User: An exposed leucine sits amid the binding site on my target, BrxF, a BREX-3 system P-loop-containing protein from Chloroflexota.

Target: MHGSSIDETALDTAVSHFLASSPYHACLFLIHPEILRLKTAVSHLNRVYNWPTFSVGLELSQALLPIAPKQRSRQANRILPKLVKDYAPGPLLCADIDLLFEPSLSLDPLMLLRQISRQVTLVVGWPGTYQNGILAYAVPEHAHYRTWDSPDLCDHCLFPL

Starting minibinder: SLFLKLLKLLKLIFENKYDDPEFVSKIYESNVKNTSESDLSEEDFKIYKKLASAFDEGKEEIKEAIKELEEIIKEVEEEEKEN

This is the structural model for those sequences.
Amino acid sequence: MHGSSIDETALDTAVSHFLASSPYHACLFLIHPEILRLKTAVSHLNRVYNWPTFSVGLELSQALLPIAPKQRSRQANRILPKLVKDYAPGPLLCADIDLLFEPSLSLDPLMLLRQISRQVTLVVGWPGTYQNGILAYAVPEHAHYRTWDSPDLCDHCLFPL
Amino acid sequence: SLFLKLLKLLKLIFENKYDDPEFVSKIYESNVKNTSESDLSEEDFKIYKKLASAFDEGKEEIKEAIKELEEIIKEVEEEEKEN
């Protein structure tokens, strides 16, 4: 089927620089608005580096649905780190993160991922853009569009695809 | 396996559809409708999509689908345990 093409050499180079930098918040964001391009990048890294892949949408949904609806927002901040901790020290390829932006969960996805990345090295497929120092989730017409102005991330932790 | 995880999630989606319909509908859209044929074998994909179609049906169809999911999940678990 139609996959989005990626510059594999540039991606591998970015990953190598990220790993060598050993940042305190070891979270590399692969950024693109198209889901297929993110999937292609994650699949490439899984194949080349043999790193496990973690679907946030699948795993977090499966953990939250048994919990009473009124408790899900409160529990989400505790559950995701617990699920990811089993993969320490990483790297772990995190995909399908849209659920983190669901308003009813009241999460700060960037802060949460950064906090986890102190214990588990993460490489995250981020559906959005990074332009002029502004990290965005989704596109402006999306109901859950959200931005972070000048996020506290090192230069080698952000890689637009 | 991914198939077993998807079946278990689908069962949870059906079990919660009427308790939290907006949240569950978003999970269904993002996880179930976006599962592609390339993620599963052809046989597993057909089974998964047929069961998933119950989401747009009524309460009785969903109850039947949950029972079918329970049976299929047991079969898949036994199969994977032996491998």
């Amino acid at each position: 089927m139609h996959g989005s093409s990626i510059d594999e050499t540039a991606l591998d180079t970015a990953v190598s620089h990220f790993l060598a930098s050993s940042p305190y918040h070891a979270c590399l964001f692969l950024i693109h608005p198209e889901i297929l391009r993110l999937k292609t990048a994650v699949s490439h890294l899984n194949r080349v580096y043999n790193w496990p892949t973690f679907s946030v949408g699948l795993e977090l949904s499966q953990a939250l649905l048994p919990i009473a609806p009124k408790q899900r927002s409160r529990q989400a901040n505790r559950i995701l780190p617990k699920l990811v901790k089993d993969y320490a020290p990483g790297p772990l390829l995190c995909a399908d993160i849209d659920l983190l932006f669901e308003p009813s969960l009241s999460l700060d996805p960037l802060m949460l991922l950064r906090q986890i990345s102190r214990q588990v090295t993460l490489v995250v497929g981020w559906p959005g853009t990074y332009q002029n120092g502004i990290l965005a989730y989704a596109v402006p017409e999306h109901a859950h569009y959200r931005t972070w102005d000048s996020p506290d991330l090192c230069d080698h932790c952000l890689f637009p695809l | 396996s991914l198939f077993l995880k998807l079946l278990k999630l689908l069962k949870l989606i059906f079990e919660n559809k009427y308790d939290d319909p907006e949240f569950v509908s978003k999970i269904y859209e993002s996880n179930v409708k976006n599962t592609s044929e390339s993620d599963l074998s052809e046989e597993d994909f057909k089974i998964y999509k047929k069961l998933a179609s119950a989401f747009d049906e009524g309460k009785e169809e969903i109850k039947e689908a949950i029972k079918e999911l329970e049976e299929i999940i047991k079969e898949v678990e036994e199969e994977e345990k032996e491998n």

How does the binder meet that leucine?

Reply: Binder L12, N16, F23 and I27 surround it, at target L65. Nearby, binder L9 lies against target L58 and S61, while binder K5, D20 and K26 form salt bridges with target E59, R72 and E102, respectively. All structures and binding changes here are computed predictions, not observations.

User: Does L6N/D20L/K26Y in the binder help or hurt?

Reply: It hurts predicted binding badly. Originally, L6 grazes target L58, and D20 rests on target P69. Replacing D20 and K26 removes the charges behind their salt bridges, which may matter, but the variant has no reliable bound structure to show the cause.

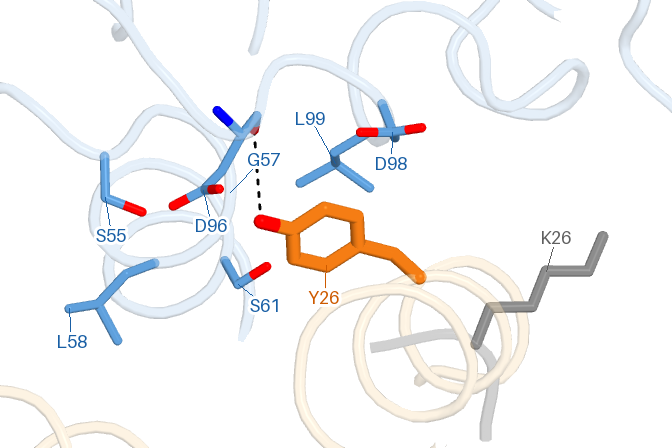
K26Y near target D96, D98 and L99, with the old side chain gray, the new one orange and target residues blue. Here and below, any dashes link polar atoms that lie close in one sampled model; the text follows the consensus of the predictions, so the two can differ.

User: Rate N16Y/F23V as positive, negative or null for affinity.

Reply: Strongly negative, the predictions say. N16 touches target L65, and F23 reaches target L65, R72, L99, E102 and L105. Valine is probably too small to replace that ring, though the variant cannot be placed with confidence and Y16 may contribute.

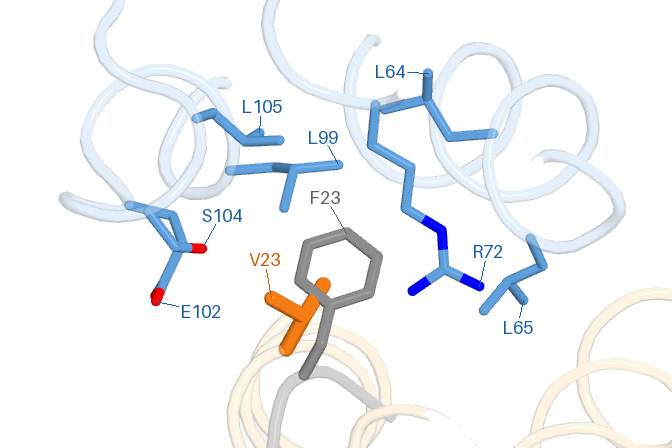
F23V beside target L65, R72 and L99.

User: What does N16K/N31Q do to affinity for the target?

Reply: It raises predicted affinity, making this the working design. Q31 keeps asparagine's contact with target G57 and hydrogen bond to the L58 backbone, and the longer amide adds a hydrogen bond to target D96. K16 only brushes target L65 and P66. Elsewhere, I27 gains target L99 and F23 loses target L105. The added bond is a plausible cause, but neither substitution is tested alone.

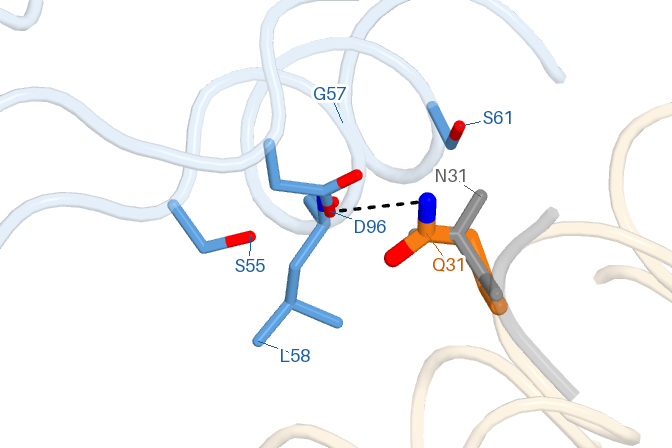
N31Q with target G57, L58 and D96.

User: Does adding K5H/K16R/I27L help or hurt?

Reply: It hurts, as modelled. H5 still touches target L58 but loses the salt bridge to E59. R16 hydrogen-bonds to the target's L65 backbone, yet brings positive charge near R72. L27 keeps isoleucine's partners, so the electrostatic changes are the likelier explanation.

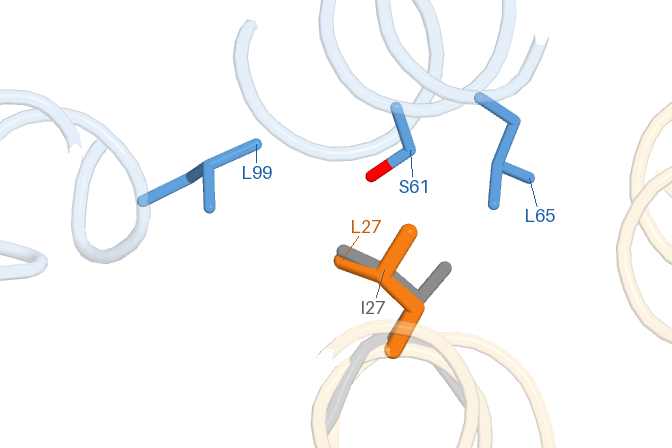
I27L facing target S61, L65 and L99.

User: How would you rate L2M/K16R/Q31N?

Reply: Negative for computed affinity. The shorter N31 bonds to target S61 instead of D96, and R16 again approaches target R72. M2 skims target L58 as leucine does. A new salt bridge from binder D39 to target K39 apparently cannot offset the lost reach and possible repulsion.

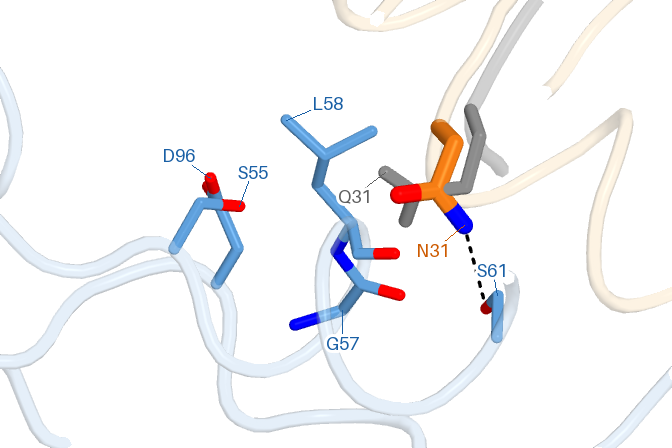
Q31N among target L58, S61 and D96.

User: What happens to affinity with K26I/T35V?

Reply: It is predicted to rise, and both substitutions join the working design. I26 stays against target E102 without lysine's salt bridge, while loop position 35 has no lasting target contact before or after. The contacts do not explain the gain, although exposed salt bridges often contribute little because water competes for the charges.

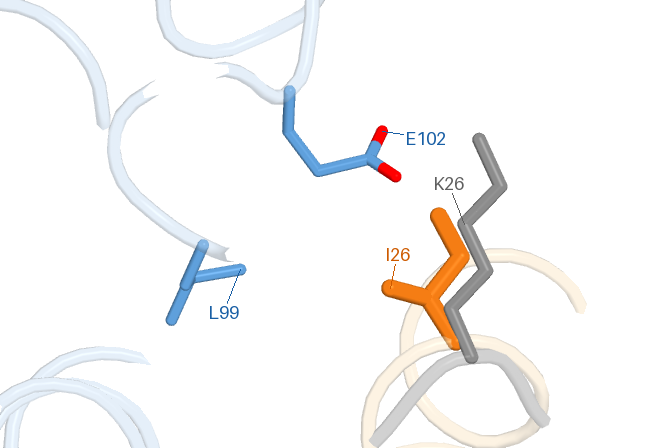
K26I next to target L99 and E102.

User: Is L9I/I27A a help or a hindrance?

Reply: A major hindrance to modelled binding. L9 spans target L58, S61 and Q62, whereas I9 retains only Q62. A27 keeps target L65 but loses S61 and L99. Binder K5, L12 and Q31 also lose packing, though S30 picks up target G57. Branching nearer the backbone at one position and shrinking the other probably loosens both helices against the target.

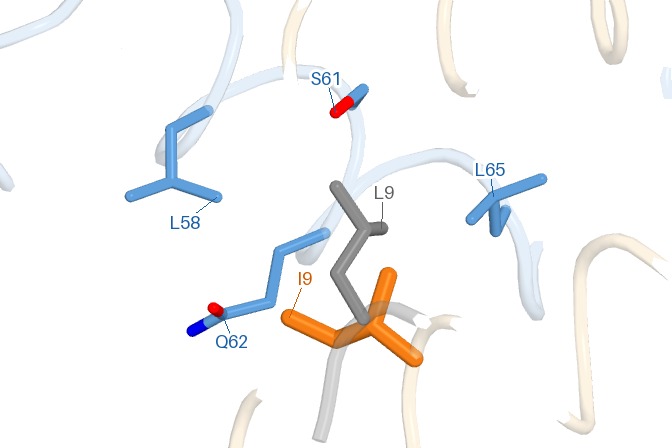
L9I opposite target L58, S61 and Q62.

User: Is K8E/L9M positive, negative or null?

Reply: Negative, by prediction. M9 keeps leucine's partners and adds target L65, while position 8 just grazes target Q62 either way. The contacts alone give no reason for the loss. Methionine's flexibility or the charge reversal at position 8 could be responsible.

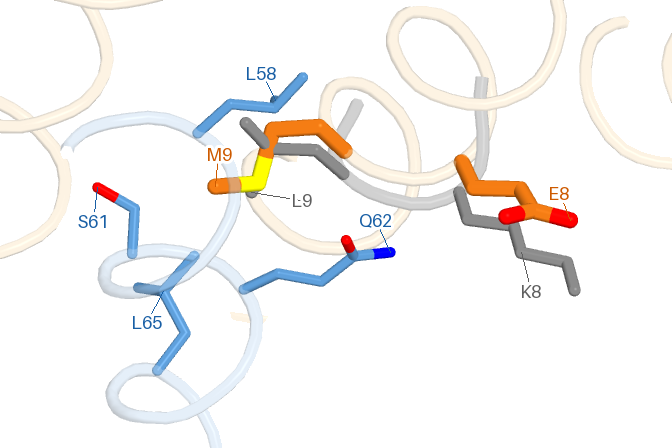
K8E/L9M near target L58, Q62 and L65.

User: What does I13M/F23M do to affinity?

Reply: It reduces expected affinity. M13 settles more firmly on target L65 than isoleucine does. However, F23 in the working design covers target L64, L65 and R72, and M23 gives up L64, while I27 loses target L99. A flexible chain may fill this patch less well than a flat ring.

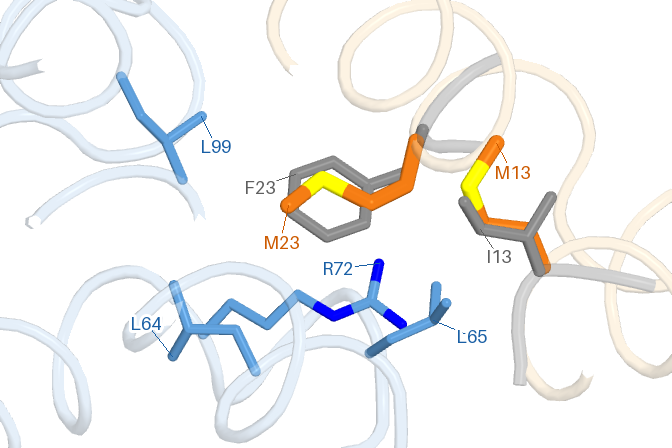
I13M/F23M beside target L64, L65 and R72.

User: Does D19K/I27V/E42P help or hurt?

Reply: Neither: predicted binding is about the same, so the working design stands. V27 holds target S61 and L65 but no longer reaches L99, suggesting that contact is dispensable. Positions 19 and 42 make no steady contact with the target in either form.

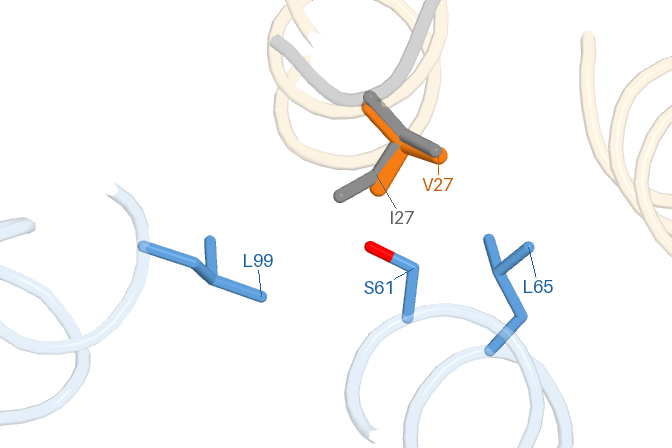
I27V with target S61, L65 and L99.

User: Rate I13V/I27V/E64K for affinity.

Reply: Positive in the predictions, and all three substitutions carry forward. V27 again keeps target S61 and L65 without L99. V13 brushes target L65 as isoleucine does, binder position 64 stays off the interface, and L12 loses a contact with target P66. No new contact accounts for the gain. Since I27V also appears in the preceding neutral variant, it cannot simply take the credit.

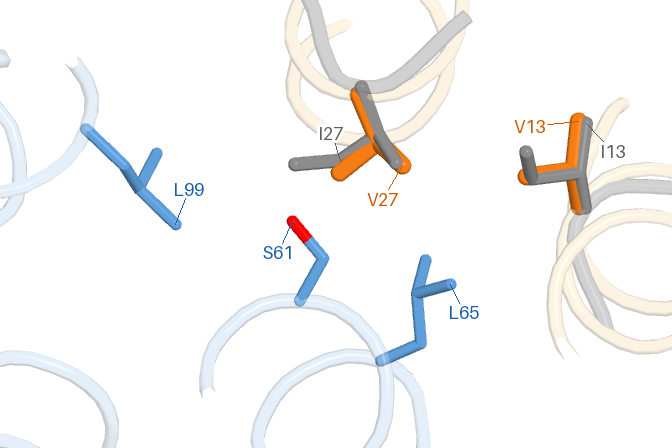
I13V/I27V near target S61, L65 and L99.

User: How does L12M/F23Y affect affinity?

Reply: It sharply lowers computed affinity. M12 adds target L65 and P66 to leucine's contact with Q62, and Y23 keeps phenylalanine's partners, so lost contacts are not the explanation. Burying tyrosine's hydroxyl without a hydrogen-bond partner could be costly, but M12 may share the blame.

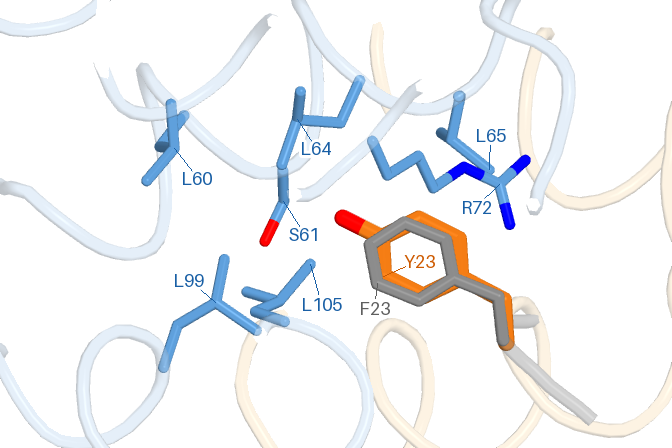
F23Y among target L64, L65, R72 and L99.

User: Would L2F/K5Q/F23I help or hurt?

Reply: It is predicted to hurt greatly. I23 loses the ring's contact with target L64. Q5 trades the salt bridge to target E59 for a hydrogen bond and adds a backbone hydrogen bond with target Q62. F2 lies more fully on target L58, but L12 and K16 lose target Q62 and L65, respectively. Losing the ring and the charge plausibly outweighs the additions.

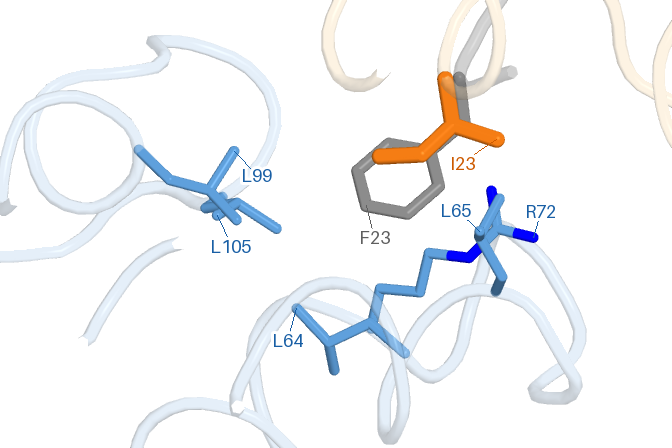
F23I facing target L64, L65 and R72.

User: Positive, negative or null for L9N/S36A?

Reply: Negative for modelled affinity. N9 keeps target L58 and hydrogen-bonds to S61, but gives up leucine's packing against S61 and Q62. L6 replaces K5 against target L58, L12 gains target L65, and position 36 remains without a steady partner. A polar bond seems a poor trade for leucine's nonpolar surface.

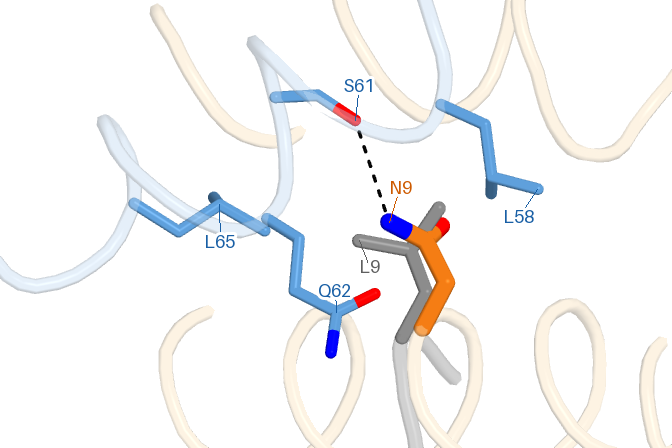
L9N next to target L58, S61 and Q62.

User: What does K5W/L9T do to binding?

Reply: It weakens predicted binding considerably. W5 touches target Q62 in place of L58 and cannot form the E59 salt bridge, while the shorter T9 keeps only target L58. K16 also loses target L65. Binder L6, L12 and D39 gain target L58, L65 and K39, respectively, which suggests a shifted fit that fails to make up the losses.

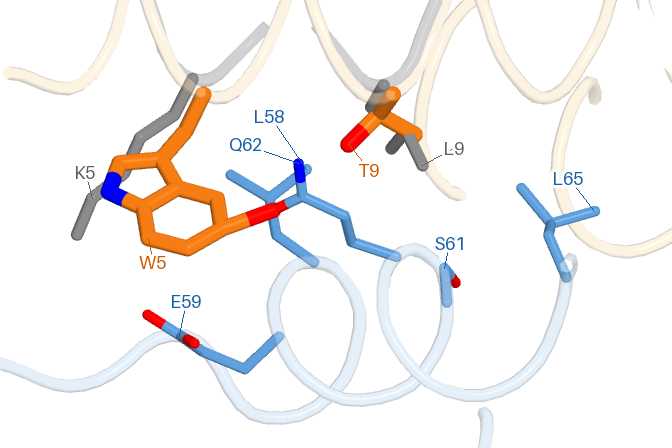
K5W/L9T opposite target L58, E59 and Q62.

User: Does F23K/V27F help or hurt?

Reply: It hurts severely, as computed. K23 leaves target L64, L65 and R72 for P69. F27 spreads into the vacated area, adding target L64, R72 and L99 to valine's partners, while binder L12 and D39 again gain target L65 and K39. A ring supplied from position 27 apparently cannot stand in for F23, and lysine may be unwelcome so near target R72.

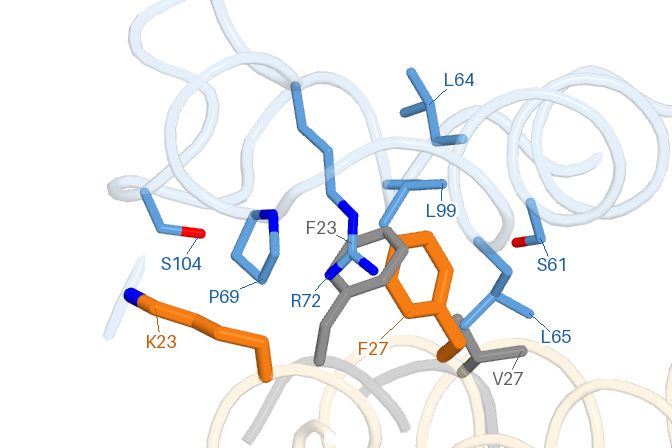
F23K/V27F with target L64, L65, P69 and R72.

User: How does L9I/L12F rate?

Reply: Strongly negative for expected affinity. I9 loses target S61, and F12 sits on target L65 and P66 instead of Q62. K5 and K16 lose their packing against target L58 and L65, respectively. Both variants containing L9I fare very poorly, hinting that leucine's shape matters, though neither isolates it.

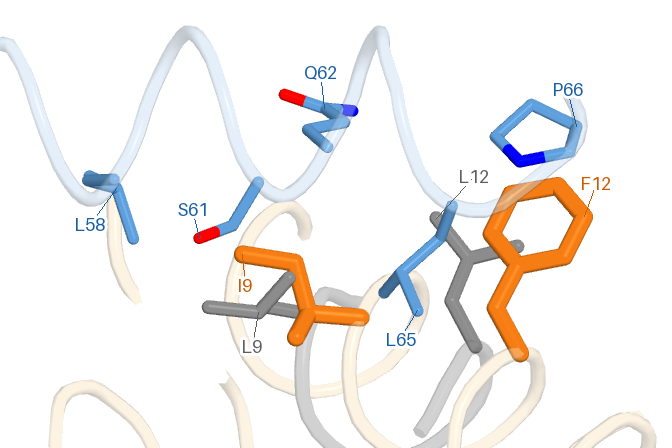
L9I/L12F beside target S61, Q62, L65 and P66.

User: Which design comes out best overall?

Reply: The working design carrying I13V/N16K/K26I/I27V/N31Q/T35V/E64K. It is predicted to bind far better than the start, with a confidently modelled interface.

Its sequence: SLFLKLLKLLKLVFEKKYDDPEFVSIVYESQVKNVSESDLSEEDFKIYKKLASAFDEGKEEIKKAIKELEEIIKEVEEEEKEN

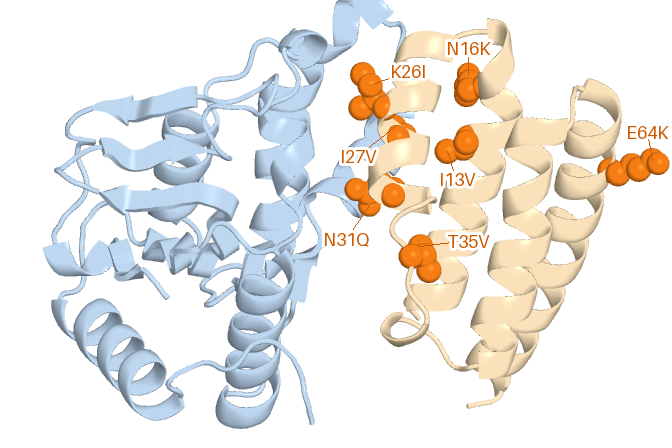
The final complex, with the target pale blue, the binder pale orange and side chains that differ from the start as orange spheres.

User: What does this target want from a binder?

Reply: The predictions favor closely fitted nonpolar side chains along the target helix from L58 to L65. That means leucine at binder position 9 against target L58, S61 and Q62, leucine at 12 against target Q62, and phenylalanine at 23 over target L64, L65 and R72. Valine or isoleucine suits position 27, facing target S61 and L65.

Around that core, they favor glutamine at 31, long enough to link the target's L58 backbone and D96, and they retain binder K5 and D20 opposite target E59 and R72. Lysine serves at 16 beside target L65, and isoleucine at 26 needs no salt bridge to target E102.

Because the substitutions come in groups, the cautions are inferences. The predictions argue against replacing L9 or F23, even with close relatives, removing the charge at 5, putting alanine or a ring at 27, or placing arginine at 16 near target R72. Extra contacts alone do not promise stronger predicted binding.